# A nanobody against a Planctomycetaceae acylphosphatase

The target is an acylphosphatase from a Planctomycetaceae bacterium, and the binder is a 116-residue nanobody.

Target sequence: MTNSKKAMNVIRNRVIFTGRVQGVGFRYATNMQARSYRVGGYVRNLQDGTVELVIEGEREEVAWFIASVQERMTGVIKETNKTIEVASGEFAEFSVLY

Starting nanobody: EVQLVESGGGLVQAGGSLRLFCAASGFIPSSRHSAWLRQAPGKRREWVALIGSRGTIEYADSVKDRFTISRDNAKNTVSLQMNSLKPEDTAIYFCARRLSFGNSLWGQGTQVTVSS

Every structure and binding outcome here is a computed prediction, with nothing measured. Numbering runs sequentially along each chain, without an antibody scheme.

The nanobody sits across a helical face of the target, gathering H33, A35, W47, L50, A96 and R98 around the target's W64. On one side, CDR2 residues 53–55 and CDR1's H33 hydrogen-bond to target E71. On the other, CDR3 reaches target S36, Y37 and R38, and its R98 forms a salt bridge with target E61.

Mutations are always in the nanobody. Each mutant is built on and compared with the reference, the best design so far.

## 1. G102→D

Modelled in the complex, G102→D seems to bind about as well as the starting design. The CDR3 glycine's backbone hydrogen-bonds to target R38. Aspartate rests against R38 instead, but also approaches target E61, so attraction and repulsion may cancel. Some CDR2 contacts with target E71 also disappear. The reference stays.

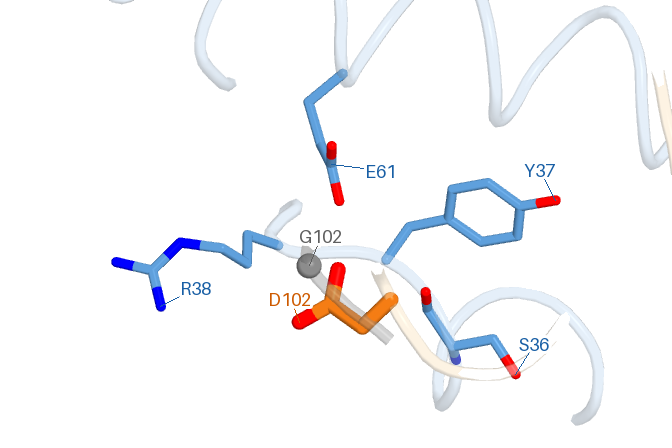
G102→D beside target R38 and E61, with the old side chain gray, the new one orange and target residues blue. In every panel, a dashed line is a polar contact in that particular model; a bond that most other predictions lack is treated as absent in the text.

## 2. R98→Y/N103→G

R98→Y/N103→G brings a large loss of predicted affinity. In the reference, R98 bonds to the target's S36 backbone and E61 while lying against Y37 and W64; N103 only grazes target R38. The mutant cannot be placed reliably on the target, so there are no new contacts to interpret, and neither CDR3 mutation can be singled out. Both are dropped.

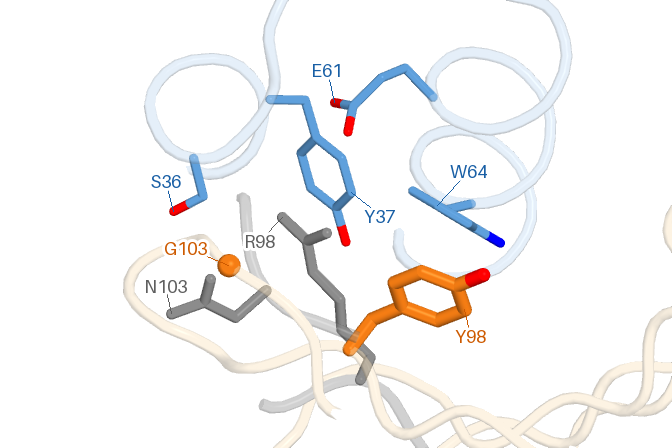
R98→Y/N103→G with target S36, Y37, E61 and W64.

## 3. R98→Y/F101→G

With R98→Y/F101→G, the predicted grip is looser than the reference's. The pair replaces the arginine that pairs with target E61 and removes the CDR3 phenyl ring lying against target S36. Again no dependable binding mode emerges, leaving the cause open. The starting design remains the reference.

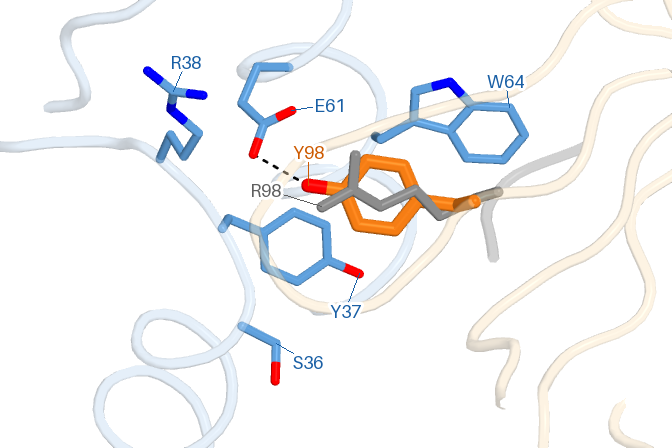
R98→Y among target S36, Y37, R38, E61 and W64.

## 4. R54→L/R98→Y

For R54→L/R98→Y, predicted affinity goes up. In CDR2, leucine keeps the arginine's backbone hydrogen bond and close contact with target E71. Y98 preserves the bond to the target's S36 backbone and the contacts with Y37 and W64, while trading the E61 salt bridge for a hydrogen bond and packing. It also removes a positive charge from beside target R38, which plausibly helps.

Nearby, nanobody H33 and T56 gain hydrogen bonds to target Y37 and E71, respectively, while G102 and S104 lose theirs to R38 and W64. This mutant alone cannot divide the credit, and both mutations enter the reference.

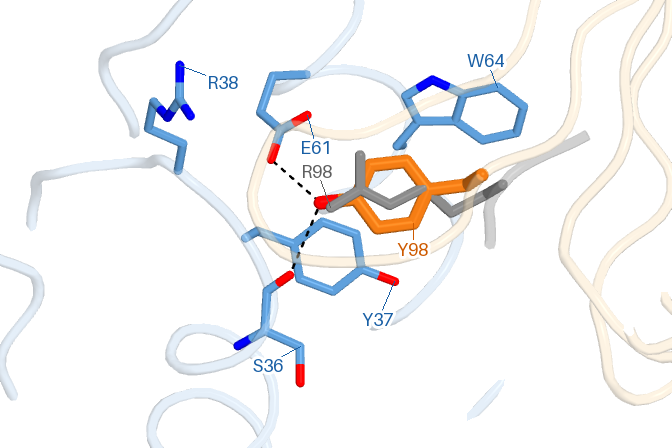
R98→Y surrounded by target S36, Y37, R38, E61 and W64.

## 5. A35→L/F101→H

Relative to the reference, A35→L/F101→H greatly weakens the predicted association. The nanobody's small A35 sits against target W64, while F101 covers target S36–R38 and makes a backbone hydrogen bond with S36. Leucine might crowd the tryptophan, but the mutant has no trustworthy placement and the histidine could also be responsible. Neither is kept.

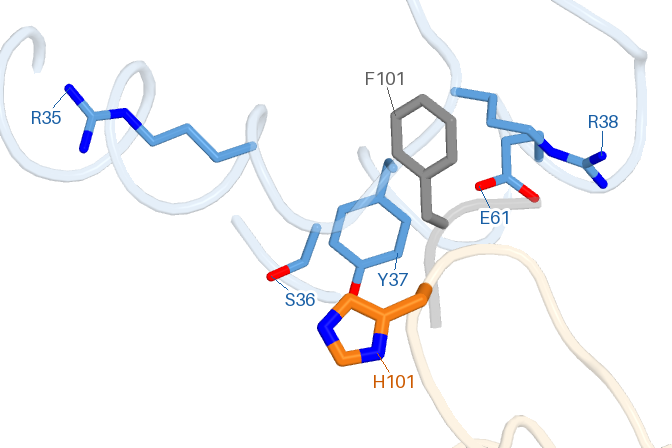
F101→H near target R35, S36, Y37, R38 and E61.

## 6. H33→Q

The modelled H33→Q mutant appears to be a stronger binder. This CDR1 histidine hydrogen-bonds to target Y37 and touches W64 and S68. Glutamine gives up S68, keeps the other interactions and adds a hydrogen bond to the W64 backbone. Its flexible amide, both donor and acceptor, probably reaches these polar groups more easily than a rigid ring. Q33 joins the reference.

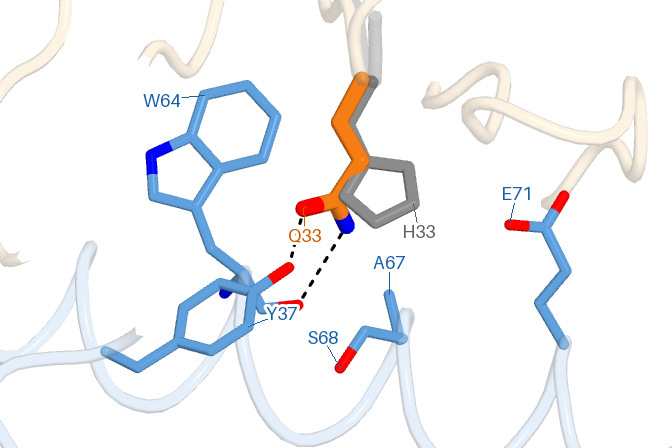
H33→Q with target Y37, W64, A67, S68 and E71.

## 7. N103→G

N103→G produces a large drop in predicted affinity. The contacts do not explain it: this CDR3 asparagine has no persistent partner on the target, and the mutant yields no reliable complex. Glycine might loosen the loop, but that is conjecture. N103 stays.

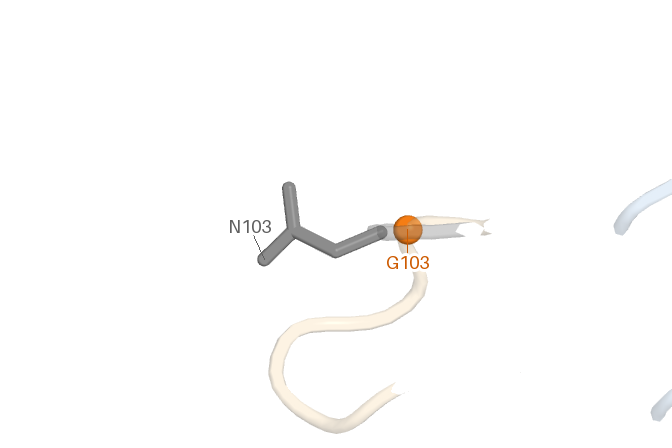
N103→G laid onto the earlier design's pose, with no target residue near enough to draw.

## 8. E58→F

E58→F is expected to hold the target more tightly. The nanobody's CDR2 glutamate only brushes target A67 and Q70, whereas phenylalanine settles against both. An alanine methyl and the aliphatic part of a glutamine make a reasonable surface for a ring, so the gain probably comes from covering a patch that a carboxylate uses poorly. F58 is carried forward.

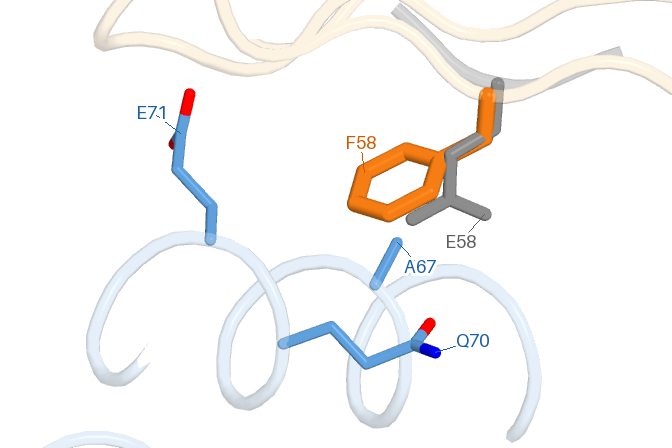
E58→F beside target A67, Q70 and E71.

## 9. F101→G/G102→R

With F101→G/G102→R, predicted affinity falls. In the reference, F101 lies against target R35 and S36 and bonds to the S36 backbone, while the G102 backbone bonds to target E61. In the mutant, G101 loses steady contact, and R102 stretches along target S36–R38, with hydrogen bonds to R35 and R38. These new contacts apparently fail to compensate, though either mutation could be at fault. Both are discarded.

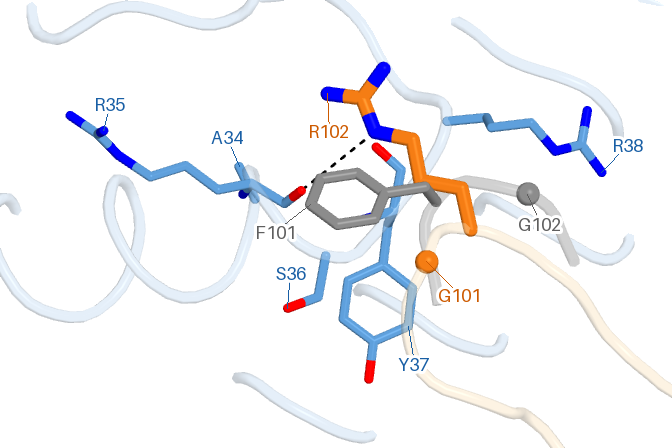
F101→G/G102→R with target A34, R35, S36, Y37 and R38, the old binder laid onto the new pose.

## 10. G102→R

Compared with the reference, G102→R alone weakens the computed association. Arginine lies against target Y37 and R38 and hydrogen-bonds to the Y37 backbone, but the glycine's backbone bond to target E61 is gone. Since aspartate was tolerated here in the starting design, the trouble may be arginine's length or its positive charge beside R38. Glycine is retained.

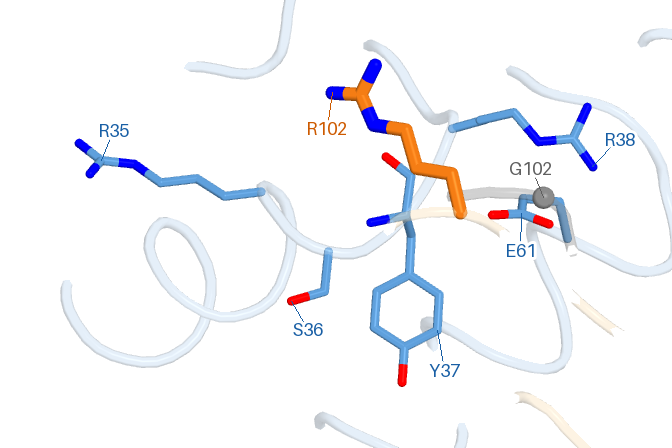
G102→R next to target R35, S36, Y37, R38 and E61.

## 11. Y98→L

In the modelled complex, Y98→L looks like a much weaker binder. Leucine still touches target Y37 and W64, but loses the tyrosine's hydrogen bonds to the S36 backbone and E61. Nanobody F101 also loses its backbone bond with S36, although S104 gains a bond to W64. Hydrophobic contact alone seems insufficient here, without the reach and polar tip. Y98 stays.

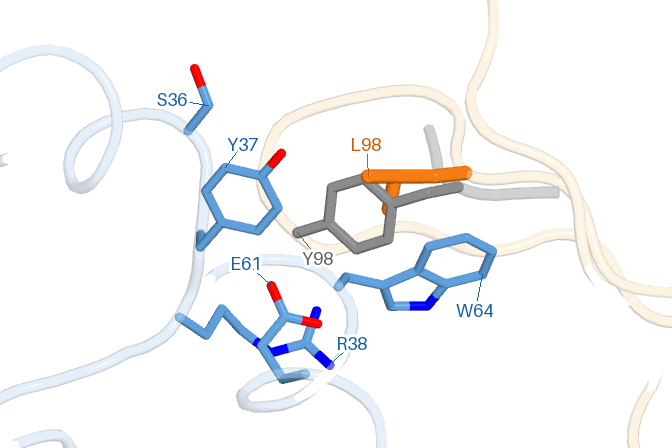
Y98→L among target S36, Y37, R38, E61 and W64.

## 12. G102→R/S104→T

G102→R/S104→T comes with a loss of predicted affinity. This time position 102 keeps its backbone bond to target E61, and the arginine forms a salt bridge with the target's own E58, though it lies close to the like-charged R38. T104 rests on and hydrogen-bonds to target W64, which serine only skims. Meanwhile, F101 loses its backbone bond with target S36. Given mutant 10, arginine is the likelier cause, and the E61 bond cannot be the whole explanation. The reference is unchanged.

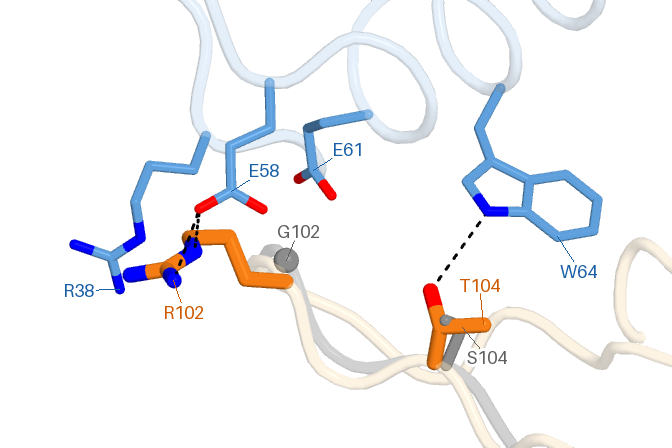
G102→R/S104→T with target R38, E58, E61 and W64.

## 13. S53→A/S104→T

The predicted hold of S53→A/S104→T is about the same as the reference's. Alanine removes the CDR2 serine's side-chain hydrogen bond to target E71 but keeps the backbone one. Threonine again adds packing and a hydrogen bond at target W64. The effects may offset each other, or both may be small. Neither mutation is adopted.

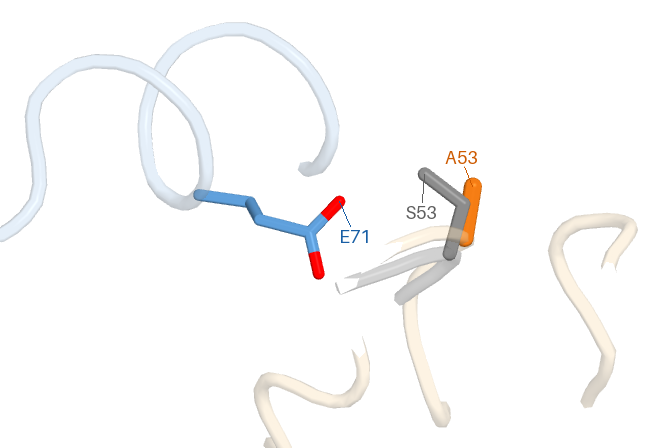
S53→A beside target E71.

## 14. S53→A/F101→G

For S53→A/F101→G, predicted affinity is essentially flat. A53 again holds target E71 through its backbone alone. G101 gives up the ring's contacts with target R35 and S36 but, unlike in mutant 9, keeps the backbone bond with S36. In this background, then, the main chain seems to matter more than the side chain at both positions. The reference stands.

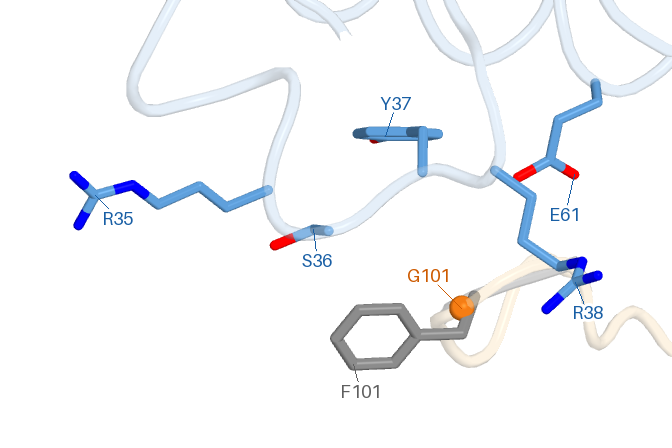
F101→G with target R35, S36, Y37, R38 and E61.

## 15. Y98→R

Relative to the reference, the reversion Y98→R weakens the predicted association. Arginine restores the salt bridge to target E61 and keeps the contacts with S36, Y37 and W64, and nanobody S104 regains its bond to W64. However, the ring's packing against E61 goes, as do the backbone bonds from F101 to S36 and from G102 to E61. This isolates a benefit of tyrosine, which may work partly by positioning the rest of CDR3. Y98 is kept.

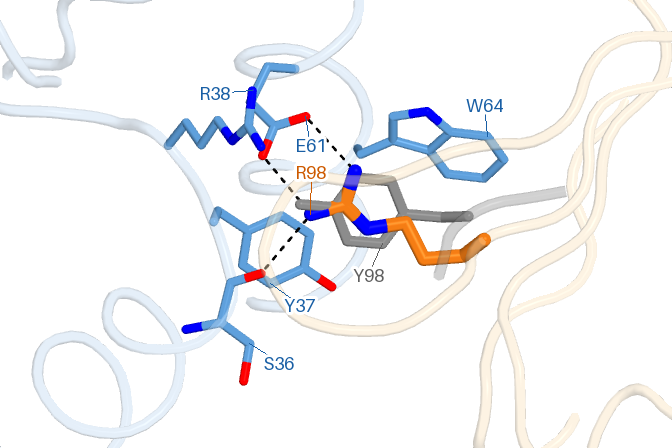
Y98→R amid target S36, Y37, R38, E61 and W64.

## 16. N103→G

Modelled on the present reference, N103→G seems no different as a binder. Neither asparagine nor glycine makes lasting contact with the target. The same mutation is very costly in mutant 7, whose background differs only in lacking F58. That ring may make the complex more forgiving, or the earlier result may reflect an uncertain model; the contacts cannot decide. N103 remains.

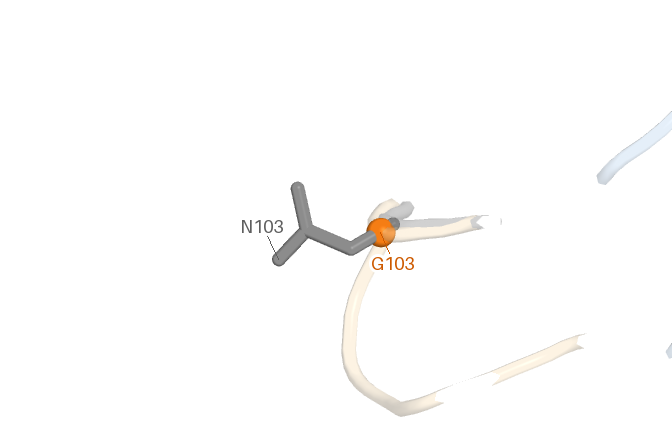
N103→G, with no target residue close enough to be shown.

## The final design and what the target wants

The best design is mutant 8, which carries H33→Q/R54→L/E58→F/R98→Y. It is predicted to bind far better than the starting nanobody, with a confidently modelled interface.

Final nanobody: EVQLVESGGGLVQAGGSLRLFCAASGFIPSSRQSAWLRQAPGKRREWVALIGSLGTIFYADSVKDRFTISRDNAKNTVSLQMNSLKPEDTAIYFCARYLSFGNSLWGQGTQVTVSS

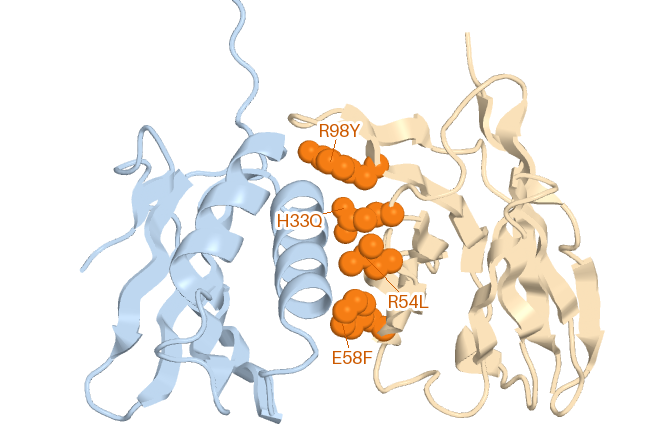
The whole final complex, with the target pale blue, the nanobody pale orange and the side chains that differ from the start as orange spheres.

The predictions favor a binder that surrounds target W64 and anchors itself on either side. Nanobody A35, W47, L50 and A96 supply nonpolar contacts to the tryptophan. Position 33 does better with a flexible amide linking target Y37 to the W64 backbone. Position 98 favors an aromatic ring with a polar tip: tyrosine, which bonds to target S36 and E61, outperforms arginine and, by a wide margin, leucine.

On the CDR2 side, the models hold target E71 largely through the backbone of residues 53–56, and favor a hydrophobic ring at 58 over target A67 and Q70. Leucine fits at 54, though its own contribution is never isolated. In CDR3, the backbones of 101 and 102 bond to target S36 and E61, and the ring at 101 can be dispensable.

The predictions argue against arginine at 102, near target R38, and against losing the polar tip at 98. A35→L/F101→H is disfavored as a pair, and glycine at 103 offers no gain and, in some backgrounds, considerable risk.